The starting design is a 116-residue nanobody modelled against a phage tail protein from Bifidobacterium. Every verdict on binding here comes from a prediction, and the structures are likewise computed rather than measured.

Target sequence: MSDVVSAVVYPGKLNLTAQQFEQIFGWQFSANTRVEATSPIVEWEDKKPTDKKKLFDGKPAYEARGLEAAALDPTTGEHELQVKGVKVRVRQPVSIPRWTAFVPEGNVTVTFSAFNGTLNCSVLVDNLVPVQRPQAK

Starting nanobody: EVKLVESGGGLVQPGGSLRLSCAASGSISGLLIIGWYRQTPGKQRDLVADIIGQFRISYGDSVKGRFTISRDNTKNTVYLQMNSLKPEDTAVYYCYGVSYSRKTYWGQGTQVTVSS

Predicted starting complex, target first:
């Protein structure tokens, strides 16, 4: 059936551990500017934000605006692809320094939705942790 | 707590090969980073190779093309295949890991000596 859907379609939701997220997607998140996620996501009415917090499984979340997802080709191990259309949300306020790669810690909820024929993805994480090697002494 | 134990070190001639193993006493999949550093006396430890997550592999410049890192999650083991060994590869090789909670673990090291 062609053109089956002309409205927003709400596909499923994946509840993953950070390990499962790494095995399935393997995305890292980074930005070229500092990212401040300090205001909770709110409900919108008539195209305007309200004072009412939007709840994700009964709890608020914060949008880490400016973080971009990147995936590596697992056969080459090279960083070749920006993953576009990914929104990153965190369970607690965070301040993320620029140019450092981050990965999820704890629970990860991945939600896919279709809007105007475009697939969108949101990744809600308990926490983000930096990918840092120890300094040799 | 994770404990890391290296094995496979030894004496080898230039041009030879050696395979190091690192066994973990906990789930290796609970580590964000797993890999190898090496150290010669009086010097800082240098990155040899590591794996970040499941797929992101890095090598030190001096070992690219000669060394291959791999992991086996079912055996809780990471391997370092070292080919075309040179005298300058002589060092103590340390397995290391970094957990998702940012705790760093080091093995006790295994000596690799490349000499005729």
């Amino acid at each position: 059936m062609s053109d089956v859907v002309s409205a927003v379609v709400y596909p499923g939701k994946l509840n993953l551990t950070a390990q499962q997220f790494e095995q399935i997607f393997g995305w890292q998140f980074s930005a070229n500017t500092r990212v401040e996620a300090t205001s909770p996501i709110v409900e919108w009415e008539d195209k305007k934000p309200t004072d009412k917090k939007k709840l994700f499984d009964g709890k608020p979340a914060y949008e880490a605006r400016g973080l971009e997802a990147a995936a590596l080709d697992p056969t080459t191990g090279e960083h070749e692809l920006q993953v576009k259309g990914v929104k990153v949300r965190v369970r607690q306020p965070v301040s993320i320094p620029r140019w450092t790669a981050f990965v999820p810690e704890g629970n990860v909820t991945v939600t896919f939705s279709a809007f105007n024929g475009t697939l969108n993805c949101s990744v809600l994480v308990d926490n983000l942790v930096p990918v840092q090697r120890p300094q040799a002494k | 707590e994770v404990k890391l134990v290296e094995s496979g070190g030894g004496l080898v001639q230039p041009g030879g090969s050696l395979r190091l193993s690192c066994a973990a006493s906990g789930s290796i999949s609970g580590l964000l980073i797993i890999g190898w550093y090496r150290q010669t006396p009086g010097k800082q430890r240098d990155l040899v190779a590591d794996i970040i997550g499941q797929f992101r592999i890095s090598y030190g410049d001096s070992v690219k093309g000669r060394f291959t890192i791999s992991r086996d999650n079912t055996k809780n083991t990471v391997y370092l295949q070292m080919n075309s060994l040179k005298p300058e590869d002589t060092a103590v090789y340390y397995c290391y890991g970094v957990s998702y909670s940012r705790k760093t673990y080091w093995g006790q090291g295994t000596q690799v000596t490349v000499s005729s």

Residues are numbered sequentially along each chain, without an antibody numbering scheme. The nanobody wraps around a loop near the target's C-terminus. There, target Arg133 forms a salt bridge with binder Asp50, hydrogen bonds to binder Ser58 and rests against binder Ile33 and Leu47. Next door, target Pro134 sits among the binder's Tyr37, Tyr96, Thr104 and Trp106.

The binder's CDR2 loop also reaches a second patch. Its Gln54 meets the target helix at Glu22 and Gln23, while its Arg56 hydrogen bonds to the target backbone nearby.

## Mutant 1: Arg56Lys

The Arg56Lys mutant's predicted affinity for the target decreases. In CDR2, arginine hydrogen bonds to the backbone of target Gly26 and Ala70 and lies against target Gln28 and Leu72. With lysine, the binder has no reliable placement. The positive charge is preserved, so the likely loss is arginine's flat guanidinium group, which can donate hydrogen bonds to well-separated partners. The starting design remains the current lead.

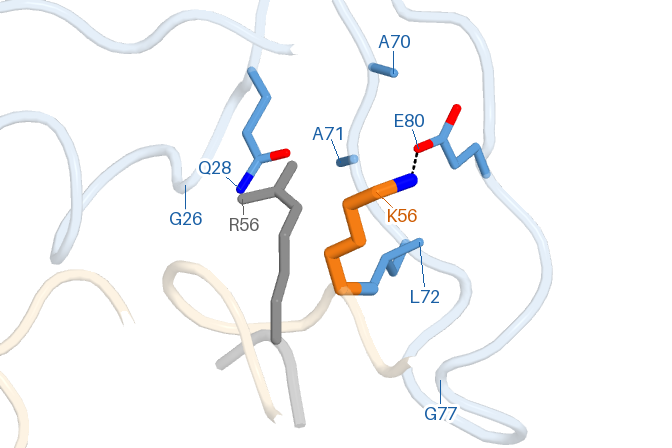
Arg56Lys near target Gly26, Gln28, Ala70 and Leu72, with the old side chain in gray, the new one in orange and target residues in blue. In every panel, a dashed line is a polar contact in that particular model; the text follows the consensus of the predictions, so the two can differ.

## Mutant 2: Ile52Ser/Tyr100Val

The binder is modified through Ile52Ser/Tyr100Val, and its predicted affinity falls sharply. Ile52 in CDR2 normally touches target Val131, and Tyr100 in CDR3 touches target Val103. The mutant cannot be positioned with confidence. Shrinking both side chains plausibly uncovers these hydrophobic valines, though the two effects cannot be separated. Neither substitution is kept.

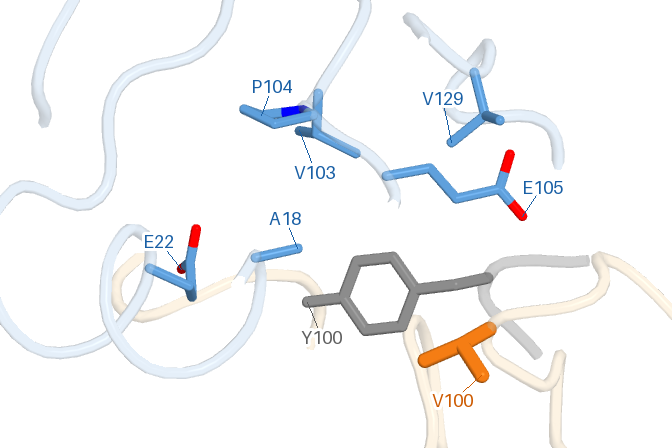
Tyr100Val with target Ala18, Glu22, Val103 and Val129.

## Mutant 3: Ser29Leu/Arg102Gln

With Ser29Leu/Arg102Gln included, the binder is expected to outbind the current lead by a wide margin. In CDR3, Gln102 keeps arginine's contact with target Pro130 and adds a hydrogen bond to its backbone. In CDR1, Ser29 only grazes target Gln19, and Leu29 finds no consistent partner.

Elsewhere, binder Phe55 gains packing and a backbone hydrogen bond with target Glu22, binder Tyr37 settles against target Pro134, and binder Gln44 leaves target Lys137. Glutamine's shorter reach may suit the target backbone here, but neither substitution is tested alone. Both carry forward.

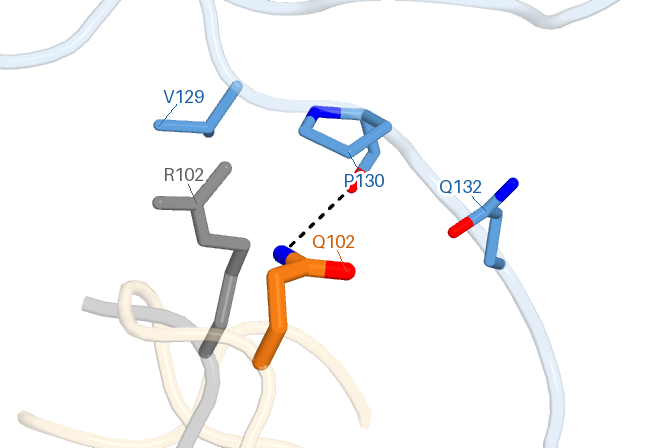
Arg102Gln beside target Val129, Pro130 and Gln132.

## Mutant 4: Asp50Thr

The Asp50Thr mutant's computed affinity decreases steeply. Asp50 in CDR2 supplies the salt bridge to target Arg133, which neutral threonine cannot form, and no dependable pose emerges. An arginine enclosed by binder side chains probably needs a countercharge close by. Asp50 stays.

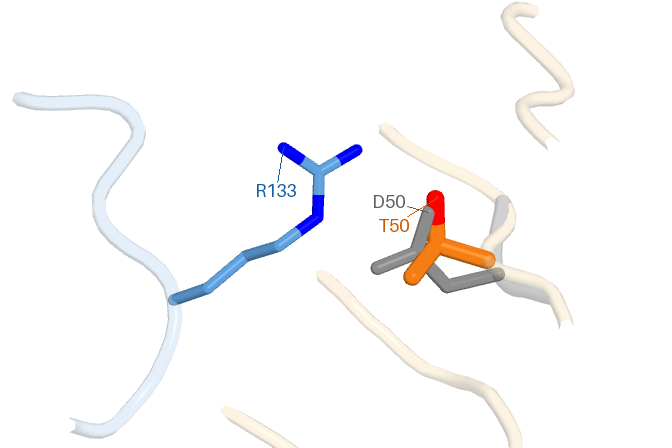
Asp50Thr facing target Arg133.

## Mutant 5: Gln54Asp/Gln102Asp

Gln54Asp/Gln102Asp alters CDR2 and CDR3 together, and modelled affinity falls a long way. In the current lead, binder Gln54 packs and hydrogen bonds with target Glu22, as binder Gln102 does with target Pro130. The mutant's placement is too uncertain to read. Aspartate is shorter than glutamine and, at position 54, could repel target Glu22, but either substitution may be responsible. Both are dropped.

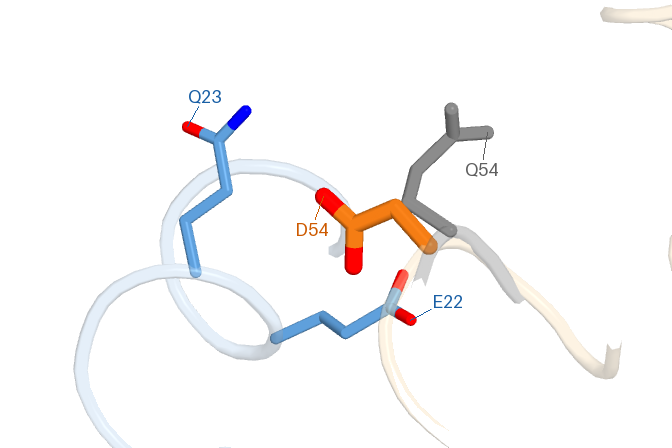
Gln54Asp next to target Glu22 and Gln23.

## Mutant 6: Gly53Lys

As long as Gly53Lys is included, the binder is predicted to underperform the current lead. This CDR2 glycine hardly reaches target Glu22. Lysine forms a salt bridge with it, hydrogen bonds to the backbone of target Gly26 and leans on target Gln28 and Val103.

However, binder Gln54 and Phe55 both lose their backbone hydrogen bonds to target Glu22. The new side chain appears to make its contacts at the expense of the loop's fit, and Gly53 is retained.

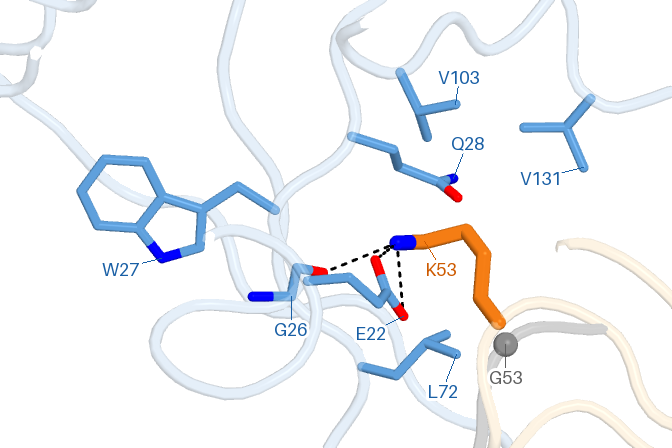
Gly53Lys among target Glu22, Gly26, Gln28 and Val103.

## Mutant 7: Asp50Asn

The Asp50Asn mutant's predicted affinity decreases greatly, and its pose becomes uncertain. Asparagine nearly matches aspartate in shape and can still hydrogen bond, but cannot form the salt bridge to target Arg133. Together with the threonine result, this suggests that the negative charge itself matters. The current lead is unchanged.

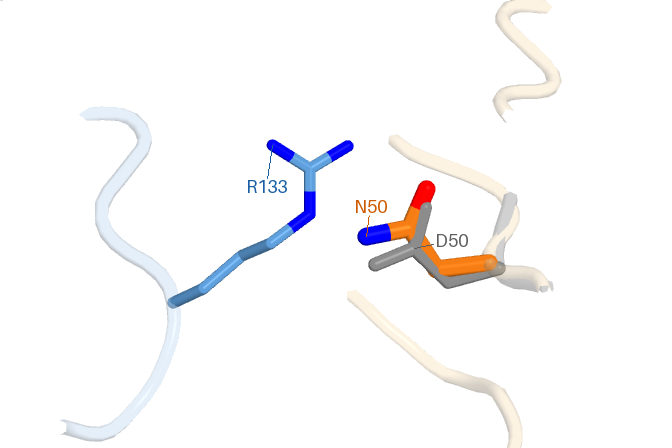
Asp50Asn facing target Arg133.

## Mutant 8: Gly53Phe/Gln54Gly

CDR2 is modified through Gly53Phe/Gln54Gly, and computed affinity falls heavily. Where glycine makes almost no contact, Phe53 spreads across target Glu22, Gly26, Trp27, Gln28 and Val103. The pose shifts, Gly54 only brushes target Glu22, and binder positions 54 and 55 lose their backbone hydrogen bonds to it. The ring may lever the loop out of place, although removing the glutamine could also contribute. The pair is discarded.

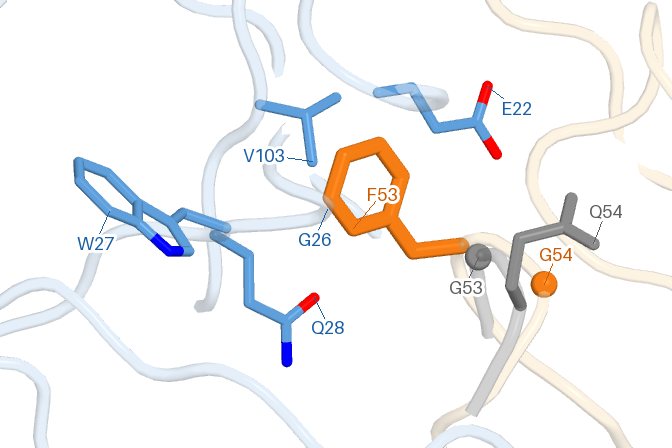
Gly53Phe/Gln54Gly with target Glu22, Gly26, Trp27, Gln28 and Val103.

## Mutant 9: Phe55Asn/Tyr100Phe

With Phe55Asn/Tyr100Phe in place, the binder is expected to outbind the current lead. In CDR2, position 55 trades target Glu22 and Gln23 for target Leu72, while neighbouring Gln54 gains hydrogen bonds to the backbone of those two helix residues. In CDR3, position 100 moves from target Val129 onto the helix at Ala18, Gln19 and Glu22.

A ring with no hydroxyl to satisfy may lie more easily on that helix, and a smaller residue 55 may let CDR2 settle. Their separate contributions are unknown, and both join the current lead.

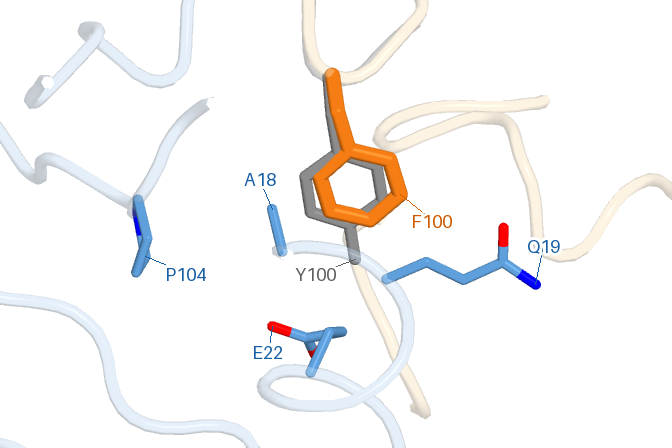
Tyr100Phe with target Ala18, Gln19, Glu22 and Pro104.

## Mutant 10: Leu29Val/Val98Pro

The Leu29Val/Val98Pro mutant's modelled affinity decreases sharply, with no trustworthy pose. Binder Leu29 only skims target Gln19 and Gln23, and binder Val98 is just as marginal at target Gln132 and Pro134, so the contacts do not explain the loss. One possibility is that proline, rigid and lacking a backbone NH, distorts CDR3. Neither substitution is kept.

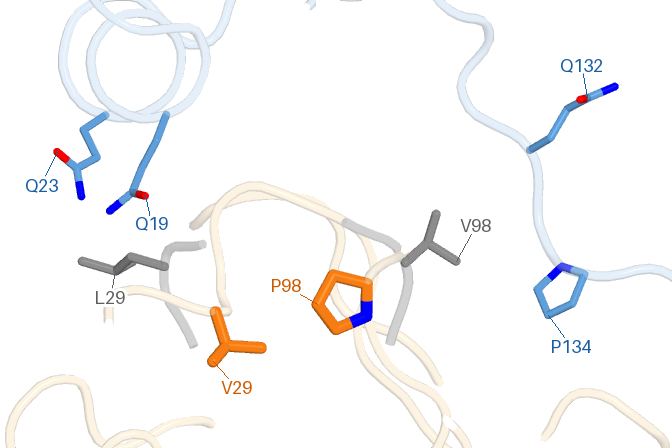
Leu29Val/Val98Pro with target Gln19, Gln23, Gln132 and Pro134.

## Mutant 11: Ile33Phe/Gly53Arg

Ile33Phe/Gly53Arg enlarges a residue in each of CDR1 and CDR2, and predicted affinity falls. Both originals touch the target only lightly in the current lead. Phe33 now lies along target Val131 to Arg133, while Arg53 forms a salt bridge with target Glu22 and hydrogen bonds with target Gly26, Trp27 and Gln28.

In exchange, binder Tyr37 loses its hydrogen bond to target Pro134, binder Ile52 leaves target Val131, and the backbone of binder Gln54 releases target Glu22. The added bulk seems to displace more useful interactions, and the pair is set aside.

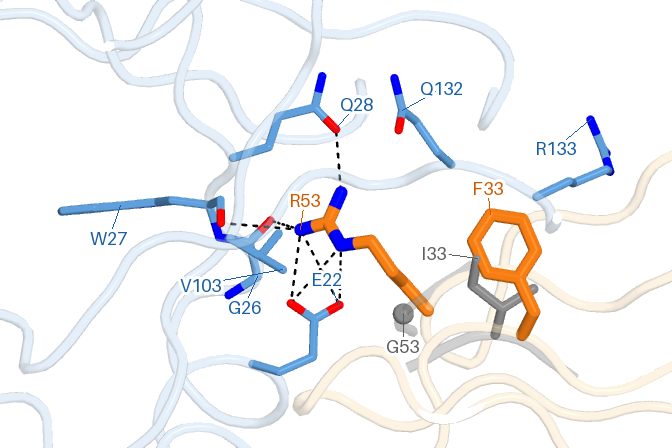
Ile33Phe/Gly53Arg with target Glu22, Gly26, Gln28, Gln132 and Arg133.

## Mutant 12: Gln54Lys

As long as Gln54Lys is included, the binder is predicted to outbind the current lead. This CDR2 position keeps its own backbone hydrogen bond to target Glu22, while its side chain moves from the backbone of target Glu22 and Gln23 to that of Gln23 and Ile24. It also meets target Gly26, and binder Leu29 gains packing against target Gln23.

The end of a helix exposes carbonyl oxygens, which probably suit lysine's positive tip. Lys54 carries forward.

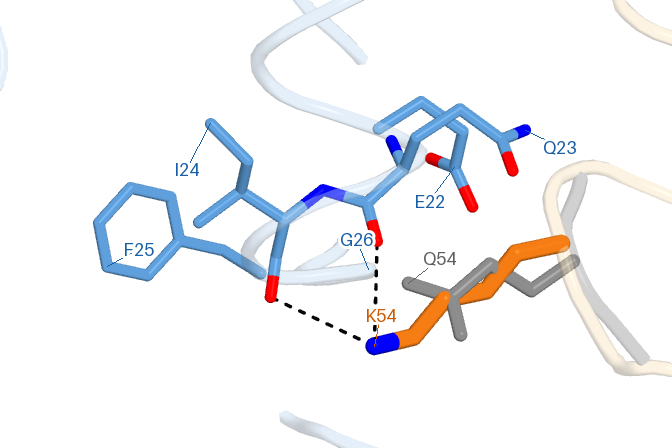
Gln54Lys alongside target residues Glu22 through Gly26.

## Mutant 13: Gly53Phe/Phe100Tyr

The Gly53Phe/Phe100Tyr mutant's computed affinity decreases substantially. Binder Tyr100 stays on target Ala18 and Gln19 and adds a hydrogen bond to target Glu22, while binder Phe53 again covers the patch around target Trp27. The rest of CDR2 rearranges: Arg56 gains a salt bridge with target Glu78 but loses its hydrogen bond to target Gly26, and Asn55 leaves target Leu72. Crowding at position 53 is a plausible cause, though this pair cannot establish it. Neither is adopted.

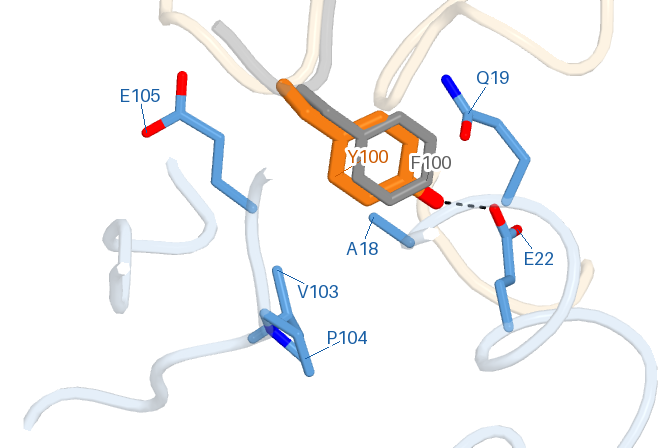
Phe100Tyr with target Ala18, Gln19, Glu22 and Val103.

## Mutant 14: Gly53Phe

The binder is modified through Gly53Phe alone, and its predicted affinity falls steeply. Glycine's faint contact with target Glu22 gives way to a complex that cannot be modelled reliably. The ring is therefore enough to cause a large loss by itself. Since lysine and arginine also appear in poorer designs, CDR2 probably needs glycine's small size or backbone freedom here. Gly53 stays.

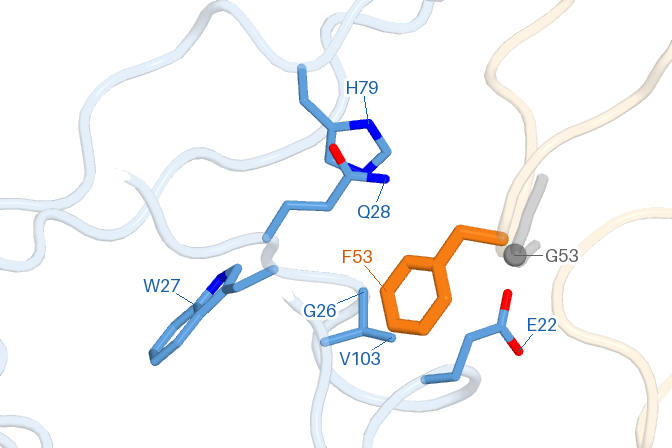
Gly53Phe among target Glu22, Gly26, Trp27, Gln28 and Val103.

## Mutant 15: Arg56Met

With Arg56Met included, the binder is expected to fall far short of the current lead. Binder Arg56 now has a salt bridge with target Glu80 as well as its hydrogen bonds to target Gly26 and Ala70. Methionine makes none of these and merely brushes target Gln28 and Gly77 to His79. Binder Lys54 and Asn55 also lose packing. A long side chain apparently achieves little here without the polar head, so Arg56 is retained.

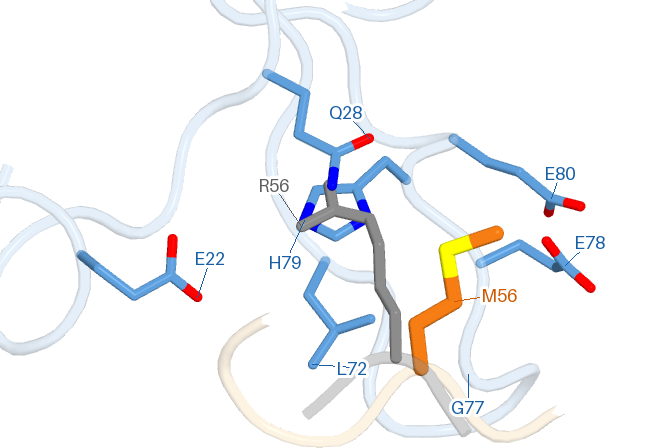
Arg56Met near target Gln28, Leu72, Glu78 and Glu80.

## Mutant 16: Leu29Ser/Arg56Leu

The Leu29Ser/Arg56Leu mutant's predicted affinity decreases severely, and its placement is unresolved. Serine removes the CDR1 leucine resting on target Gln19 and Gln23, while Leu56 cannot reproduce arginine's hydrogen bonds or salt bridge. The earlier single substitutions make position 56 the likelier cause, without ruling out position 29. Both are dropped.

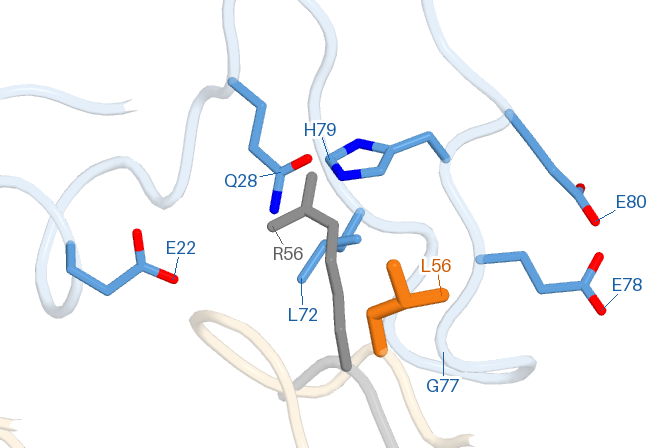
Arg56Leu near target Gln28, Leu72, Glu78 and Glu80.

## What this target wants

The best design is mutant 12, which carries Ser29Leu/Gln54Lys/Phe55Asn/Tyr100Phe/Arg102Gln. Its interface is modelled with confidence, and it is predicted to bind far better than the starting nanobody.

Final nanobody: EVKLVESGGGLVQPGGSLRLSCAASGSILGLLIIGWYRQTPGKQRDLVADIIGKNRISYGDSVKGRFTISRDNTKNTVYLQMNSLKPEDTAVYYCYGVSFSQKTYWGQGTQVTVSS

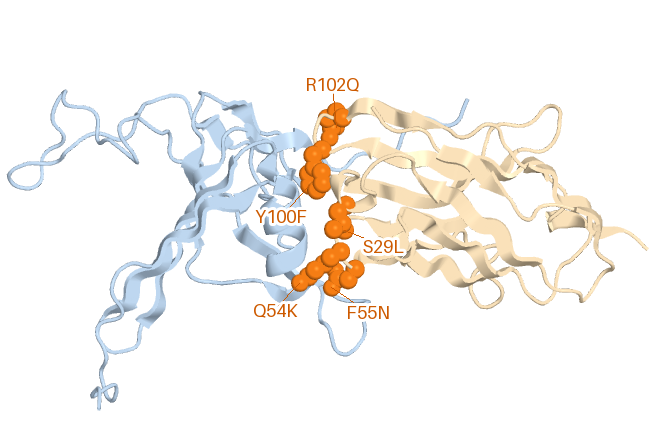
The whole final complex, with the target in pale blue, the binder in pale orange and side chains that differ from the start as orange spheres.

The predictions favor two charged anchors on the binder. Asp50 pairs with target Arg133, and Arg56 ties together target Glu80 and the backbone of Gly26 and Ala70. Even close substitutes, asparagine and lysine respectively, lower predicted affinity. Binder Tyr37, Tyr96, Thr104 and Trp106 also hold target Pro134 in the model, although none is varied.

Along the target helix, the predictions favor lysine at binder position 54, reaching for backbone carbonyls. They also favor Phe100 on the helix together with a small, polar Asn55, and Gln102 at the backbone of target Pro130 together with a hydrophobic Leu29. Those four binder residues are supported only as pairs.

The clearest thing to avoid, besides losing an anchor, is a large side chain in place of binder Gly53: every mutant with one is predicted to bind worse, however attractive its new contacts look. The paired substitutions also caution against acids at binder positions 54 and 102, small residues at 52 and 100, and proline at 98. Overall, the predictions favor a binder that keeps its anchors and the shape of CDR2 while adding hydrogen bonds to the target's exposed backbone.